Engineer: This site on the Mut7-C RNAse domain-containing protein from Thermoprotei mixes aromatic rings with positively charged side chains. How does a 66-residue helical minibinder accommodate both?

The target sequence is: MASSPKPKFCVDAMLGKLARYLRLLGYDTLYFKDVEDEEILSKCLEETRTVVSRDRGLCKKAIDLNIPIVCFNRSMSTSRLLSCLKDIGLIELNFDPVSSRCPLCNGELVPTQNPPISYGYKRERTYYVCKNCGMIYWVGRHMSTIKRTLGEARVESC

The starting binder is: NMSEEEREAELELLREELKRAKKLMKELKALAKSSSGDVKETYEEKYEDAKEDAKEMEEKIKALEQ

Backbone model:
């Protein structure tokens, strides 16, 4: 059975870390800071995205416009927010660097055999380049933190 | 157990990797200093990753030099 396309997201300014994790999990995620609600909602409607927000005003407008929305009415850890999105069936918590998106700009990450010389210091390491912004990534110590957060999300209740 | 030849080859590789990691750390520090926001934070994360790699390489070198 062919899988459905992954959902796409619009994430408001209050949830920047969530946006980065959604991108790392491979979800096309737009992050908005200092942008008017109407512009955010217009973009999300045009591109068939689900809104994820803690902003009561944005949430009310999305509901009124019948735009898919997940509203959080209190501050939560990133692992809890991810758990909530998993529990309602919007995401899976499977991290694969090959299918990840750039946490910085949402661009496609592709593996590279030829990182710039300064980045290629460790033998037998796979590097990834963002096709949009050019940032170079690898699986390093920061990955352990990411895996811990995802592990917490898998066992937490929403 | 590692032969003397294998030990010396591994030391040479680790020393070269350490040199390159320290070079990247210097470059990342400069990039972070000249950047702001999420870009700066991204370079700082990469700096910390390279720093941890360098510490691991130093420990391995120390162990092999005994």
């Amino acid at each position: 059975m062919a899988s459905s396309p992954k959902p796409k997201f619009c994430v408001d300014a209050m949830l920047g870390k969530l946006a980065r994790y959604l991108r790392l999990l491979g979800y096309d995620t737009l992050y908005f800071k200092d942008v008017e609600d109407e512009e955010i909602l217009s973009k999300c409607l045009e591109e068939t995205r689900t809104v994820v927000s803690r902003d009561r005003g944005l949430c009310k407008k999305a509901i009124d416009l019948n735009i898919p929305i997940v509203c959080f009415n209190r501050s939560m850890s990133t692992s809890r927010l991810l758990s909530c999105l998993k529990d309602i069936g919007l995401i899976e918590l499977n991290f694969d660097p090959v299918s990840s998106r750039c946490p910085l700009c949402n661009g496609e990450l592709v593996p590279t055999q030829n990182p710039p010389i300064s980045y290629g210091y460790k033998r037998e390491r796979t590097y990834y380049v963002c096709k949009n912004c050019g940032m170079i990534y690898w699986v390093g110590r920061h990955m352990s933190t990411i895996k811990r957060t995802l592990g917490e999300a898998r066992v937490e209740s929403c | 157990n590692m032969s003397e030849e294998e030990r010396e080859a591994e030391l040479e590789l680790l020393r070269e990797e350490l040199k390159r990691a320290k070079k990247l750390m210097k470059e990342l520090k400069a990039l972070a200093k000249s950047s702001s926001g999420d870009v700066k934070e991204t370079y700082e994360e990469k700096y910390e990753d390279a720093k941890e790699d360098a510490k691991e390489m130093e420990e391995k070198i120390k162990a092999l030099e005994q």

Analyst: Every structure and binding outcome here comes from computation, not measurement. Each mutant is compared with the parent sequence, the best binder so far.

Engineer: True or false: p.Leu28Lys, p.Lys40Arg and p.Lys46Gln together cost the binder some binding.

Analyst: False; predicted binding rises, and this becomes the parent sequence. Leu28 only grazes target Tyr119, whereas Lys28 hydrogen-bonds to it. Gln46 retains the contacts with target Trp138 and the Ile136 backbone, giving up Met135 and Tyr137. Binder position 40 makes no lasting contact either way. No single edit can take the credit.

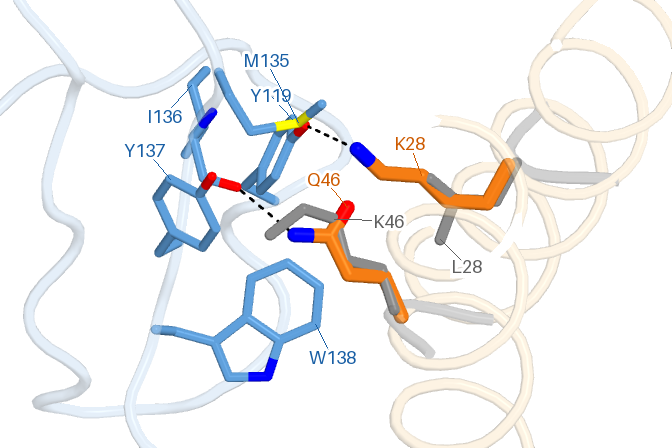
Edits p.Lys46Gln and p.Leu28Lys, with old side chains gray, new ones orange, and target Tyr119, Met135, Ile136, Tyr137 and Trp138 blue. The close-ups each come from a single predicted structure, whose polar contacts are dashed; the text follows the consensus of the predictions, so the two can differ.

Engineer: What verdict would you give p.Leu13Ala?

Analyst: Unfavourable; predicted binding goes down. In the first helix, Leu13 lies against target Arg123, which alanine hardly reaches. Arginine's hydrocarbon stem probably benefits from a nonpolar neighbour.

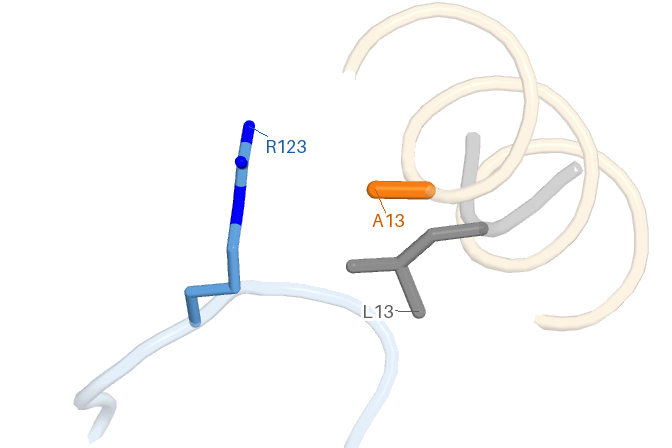
Edit p.Leu13Ala beside target Arg123.

Engineer: With p.Asp53Ser as the only difference, would binding stay the same?

Analyst: No, it is predicted to fall sharply. From the second helix, Asp53 hydrogen-bonds to target Tyr121 and forms salt bridges with Lys122, Arg125 and Arg141. Serine merely touches the tyrosine, suggesting that this basic cluster needs a negative partner.

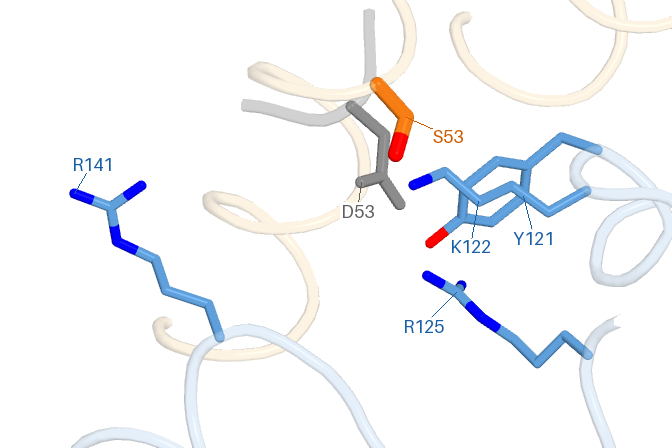
Edit p.Asp53Ser with target Tyr121, Lys122, Arg125 and Arg141.

Engineer: How does p.Arg20Tyr look?

Analyst: Poor; modelled binding deteriorates. Tyrosine preserves the binder arginine's contacts with target Ile117 and Tyr121 but loses its hydrogen bond to the Gly120 backbone, which may explain the decline.

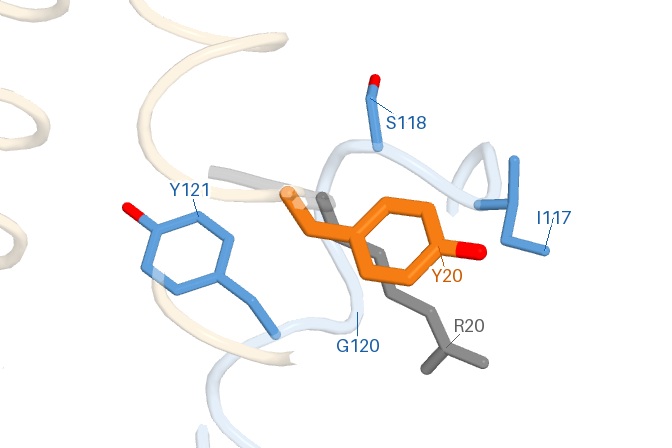
Edit p.Arg20Tyr with target Ile117, Ser118, Gly120 and Tyr121.

Engineer: True or false: p.Leu13Phe with p.Tyr43Glu costs binding.

Analyst: True, predicted binding drops heavily. In the parent sequence, Leu13 meets target Arg123 and Tyr43 meets target Met135. The mutant cannot be placed reliably, so its contacts are unknown and either edit could be responsible.

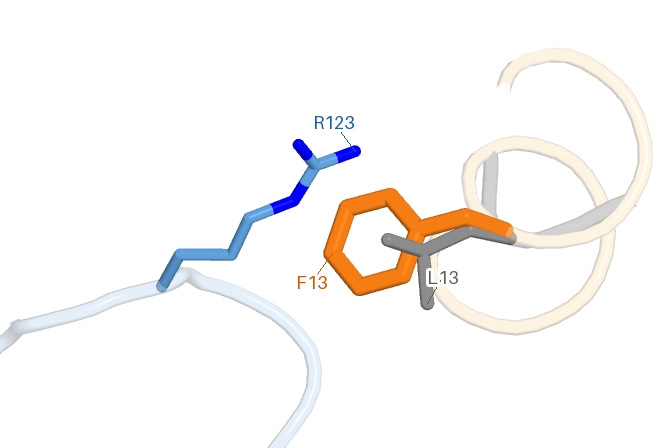
Edit p.Leu13Phe beside target Arg123, with the mutant superimposed on the parent sequence's pose.

Engineer: Your verdict on p.Lys28Arg?

Analyst: Very unfavourable; computed binding falls steeply. Like lysine, arginine rests against target Tyr119 and hydrogen-bonds to it. Binder Arg20 loses touch with target Ile117, but the contacts don't explain so large a drop.

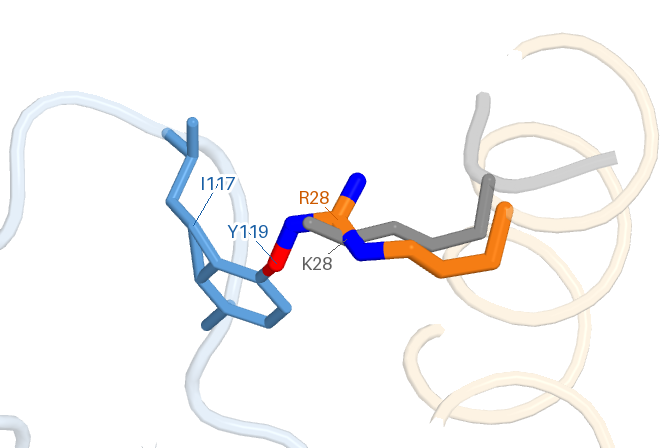
Edit p.Lys28Arg with target Ile117 and Tyr119.

Engineer: Would binding hold steady with p.Leu24Glu alone?

Analyst: No, a large decrease is predicted. Leu24 nestles among target Ser118, Tyr119 and Tyr121. Glutamate keeps only Tyr121, and binder Glu27 loses its hydrogen bond to target Ser118. Burying a charge against these rings is probably costly.

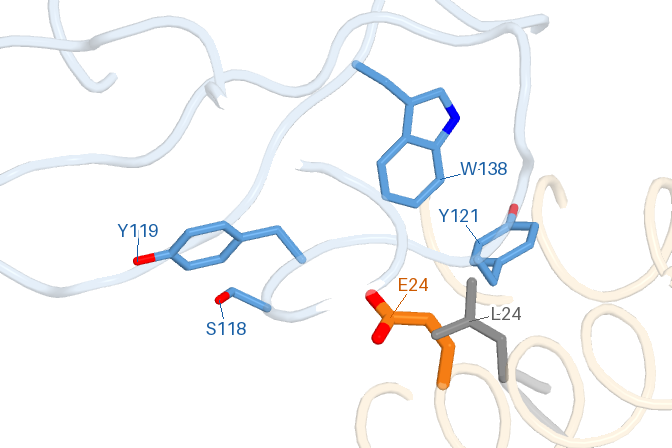
Edit p.Leu24Glu with target Ser118, Tyr119, Tyr121 and Trp138.

Engineer: How do p.Glu27Arg, p.Lys28Ala and p.Ala50Ile look together?

Analyst: Very poor; expected binding is much weaker. The hydrogen bonds from binder positions 27 and 28 to target Ser118 and Tyr119 vanish. Arg27 leans on target Tyr119 instead, and Ile50 reaches target Tyr121 and Trp138. The lost bonds may dominate, but the edits aren't separated.

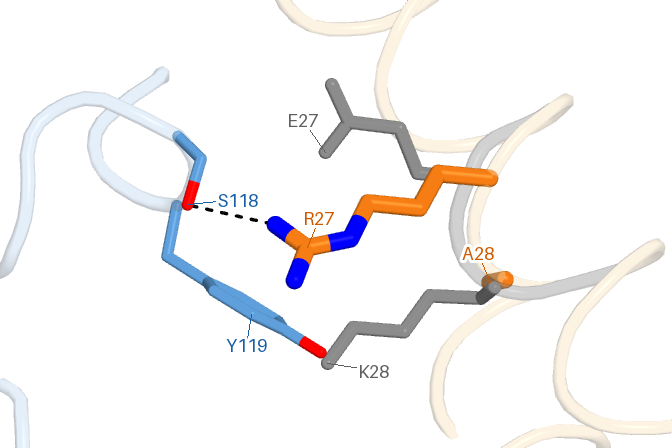
Edits p.Glu27Arg and p.Lys28Ala with target Ser118 and Tyr119.

Engineer: True or false: p.Lys23Ile with p.Ala50Ser costs binding.

Analyst: False; modelled binding improves, and both edits enter the parent sequence. Ile23 touches target Ser118 as lysine does, and Ser50, like alanine, only brushes target Tyr121. Binder Asp49 gains a salt bridge to target Arg125, but the cause of the improvement is unclear.

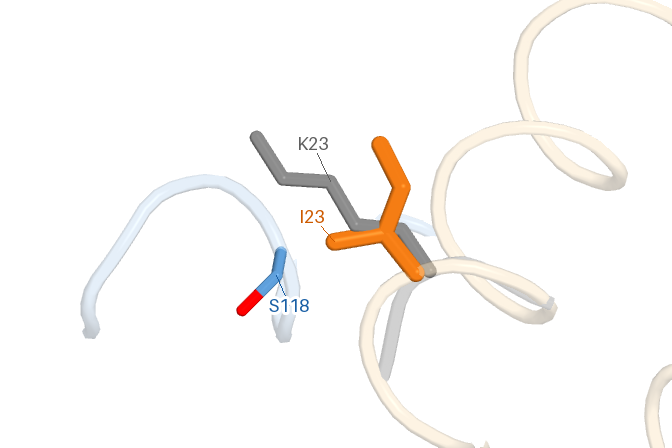
Edit p.Lys23Ile beside target Ser118.

Engineer: What is the verdict on p.Arg20Leu?

Analyst: Strongly unfavourable; predicted binding plunges. Leucine contacts target Tyr121 but gives up Ile117 and the Gly120 backbone bond. As with tyrosine, the binder seems to miss arginine's reach and polar tip.

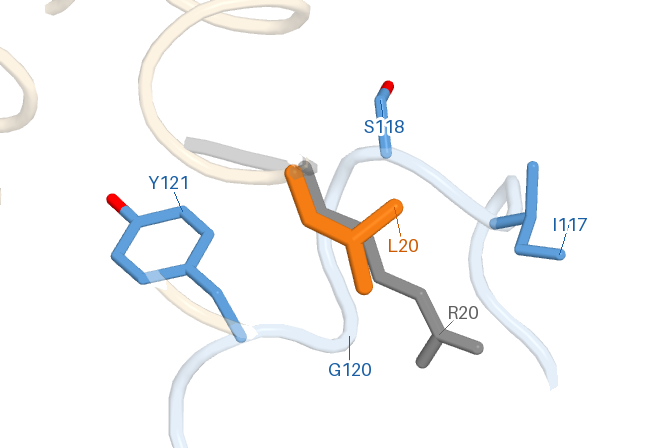
Edit p.Arg20Leu with target Ile117, Ser118, Gly120 and Tyr121.

Engineer: If only p.Ala21Trp and p.Met57Tyr differ, is binding the same?

Analyst: No, it decreases greatly in the model. Both original residues touch target Tyr121. Trp21 spreads across target Gly120, Tyr121 and Lys122, while Tyr57 disengages. Binder Glu10 and Leu13 lose target Arg123, perhaps because added bulk displaces the first helix.

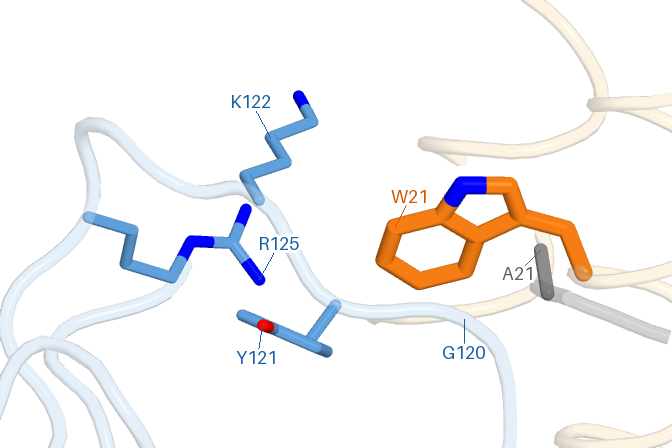
Edit p.Ala21Trp with target Gly120, Tyr121, Lys122 and Arg125.

Engineer: How does p.Asp38Glu look?

Analyst: Unremarkable; predicted binding is about unchanged, and the parent sequence stays. Glutamate still touches the target's Arg20 but lacks aspartate's salt bridge, suggesting that pairing contributes little.

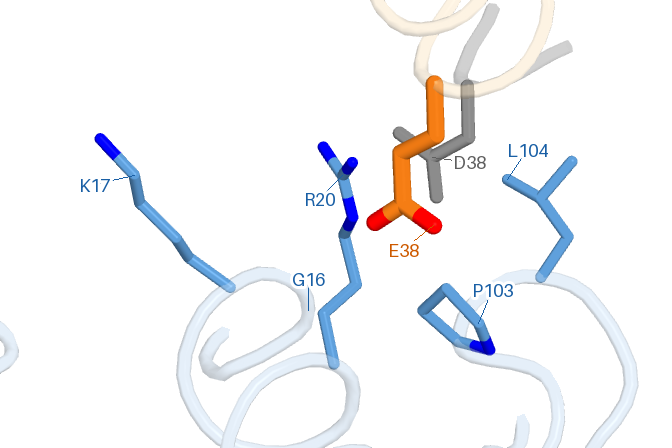
Edit p.Asp38Glu with target Gly16, Lys17, Arg20, Pro103 and Leu104.

Engineer: True or false: combining p.Leu13Lys, p.Val39Leu and p.Asp49His costs binding.

Analyst: True, the predicted loss is large, and no dependable arrangement emerges. In the parent sequence, Leu13 meets target Arg123, Val39 meets target Leu104, and Asp49 bonds with target Arg125, Trp138 and Arg141. Removing an acid and adding a base near arginines could hurt, but blame can't be assigned.

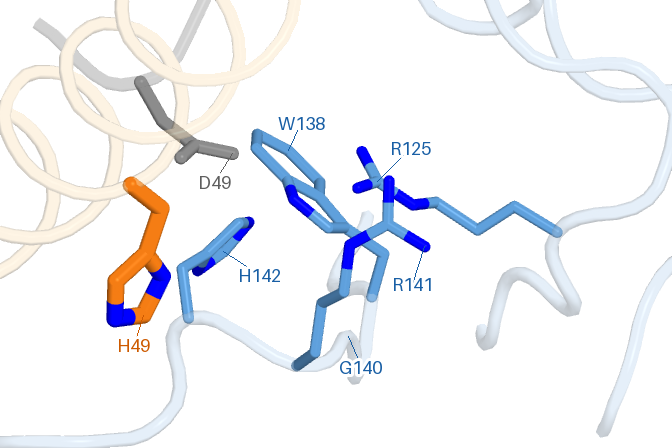
Edit p.Asp49His with target Arg125, Trp138, Gly140, Arg141 and His142.

Engineer: What verdict does p.Ser50Val get?

Analyst: Favourable; computed binding goes up, and valine joins the parent sequence. Where serine scarcely reaches target Tyr121, valine sits against both that ring and Trp138. A compact hydrophobic group likely fills the space between them.

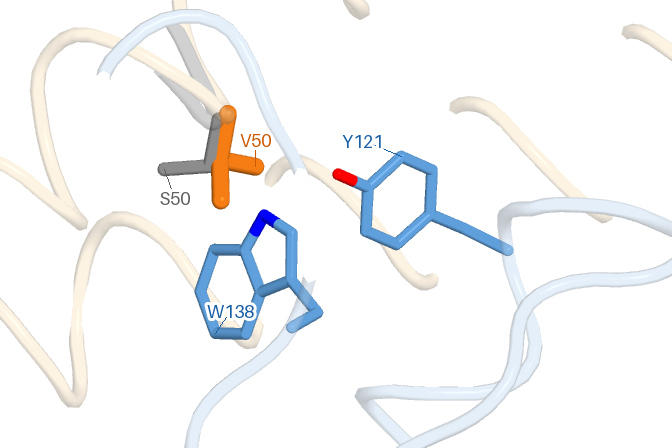
Edit p.Ser50Val with target Tyr121 and Trp138.

Engineer: Would p.Ala21Gln alone leave binding the same?

Analyst: No, predicted binding falls markedly. Glutamine trades alanine's contact with target Tyr121 for a hydrogen bond to the Gly120 backbone, and binder Glu17 loses its packing against target Tyr121 and Arg123. Together with the tryptophan mutant, this suggests little room here.

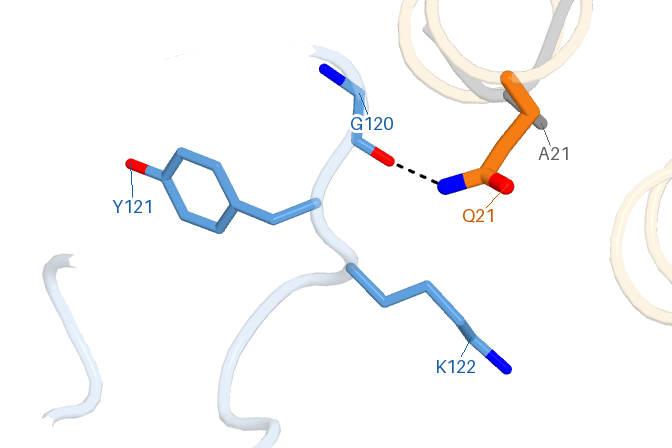
Edit p.Ala21Gln with target Gly120, Tyr121 and Lys122.

Engineer: How do p.Glu45Gln and p.Met57Arg look?

Analyst: Unremarkable; modelled binding is roughly level, so neither is kept. Gln45 still touches target His142 and Arg57 still touches target Tyr121, so both positions appear tolerant.

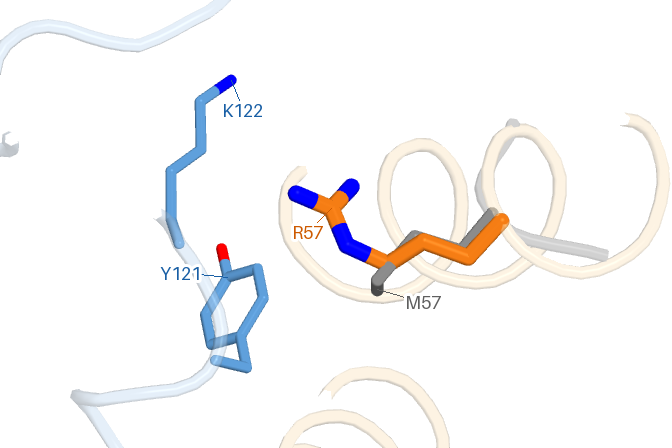
Edit p.Met57Arg with target Tyr121 and Lys122.

Engineer: True or false: p.Leu24Met costs binding.

Analyst: True, predicted binding declines. Methionine keeps leucine's partners and adds target Trp138, but binder Arg20 loses target Ile117 and Ser118. Leucine's branched shape may fit better.

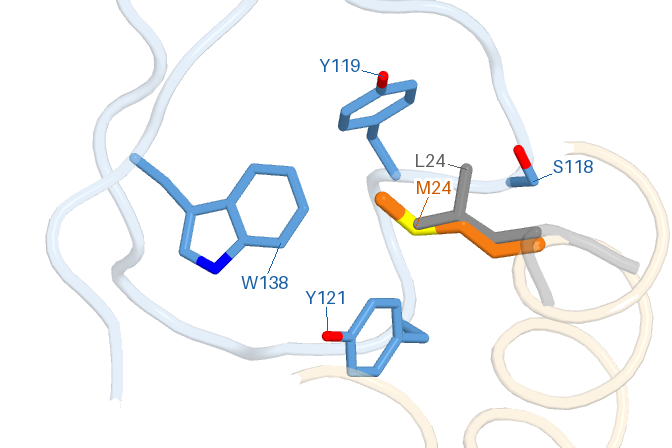
Edit p.Leu24Met with target Ser118, Tyr119, Tyr121 and Trp138.

Engineer: And your verdict on p.Leu24Lys?

Analyst: Very unfavourable; expected binding drops steeply. Lysine keeps target Tyr119 and Tyr121 and hydrogen-bonds to the Ser118 backbone, but binder Arg20 and Ile23 lose that serine. Either charge seems to suit this spot worse than methionine does.

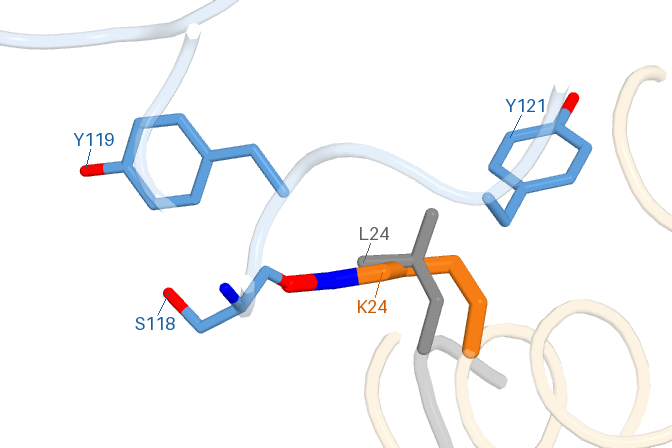
Edit p.Leu24Lys with target Ser118, Tyr119 and Tyr121.

Engineer: With only p.Glu45Asp changed, would binding remain the same?

Analyst: Yes, about the same in the prediction, and the parent sequence stands. The shorter acid only skims target His142, so glutamate's contact there probably matters little.

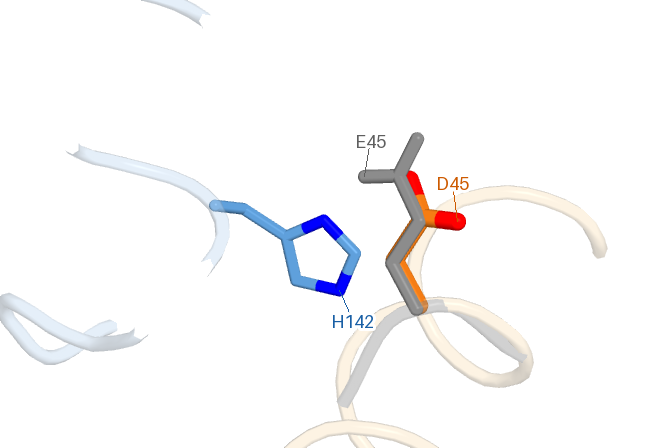
Edit p.Glu45Asp beside target His142.

Engineer: Which design comes out best?

Analyst: The one carrying p.Lys23Ile, p.Leu28Lys, p.Lys40Arg, p.Lys46Gln and p.Ala50Val. It is predicted to bind far better than the start, with a confidently modelled interface.

Its sequence is: NMSEEEREAELELLREELKRAKILMKEKKALAKSSSGDVRETYEEQYEDVKEDAKEMEEKIKALEQ

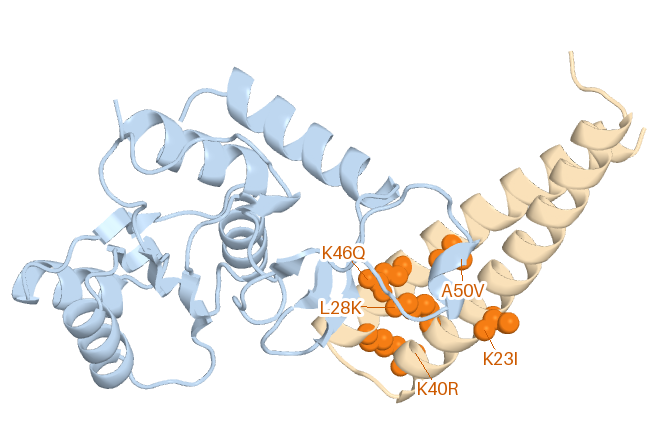
The final complex, with the target pale blue, the binder pale orange and side chains that differ from the start as orange spheres.

Engineer: So what does this target want from a binder?

Analyst: The predictions favour snug nonpolar side chains around target Tyr121: leucine at binder position 24, a small alanine at 21, and valine at 50, which also reaches target Trp138. They favour Asp53 facing target Lys122, Arg125 and Arg141, probably supported by binder Asp49. In the first helix, they prefer Leu13 against target Arg123, Arg20 reaching target Ile117, and lysine over arginine at 28, beside target Tyr119. Binder positions 38, 45 and 57 tolerate the changes tried. What to avoid, on these predictions, is charge at 24, bulk at 21, replacing the binder's arginine at 20, and removing the acid at 53.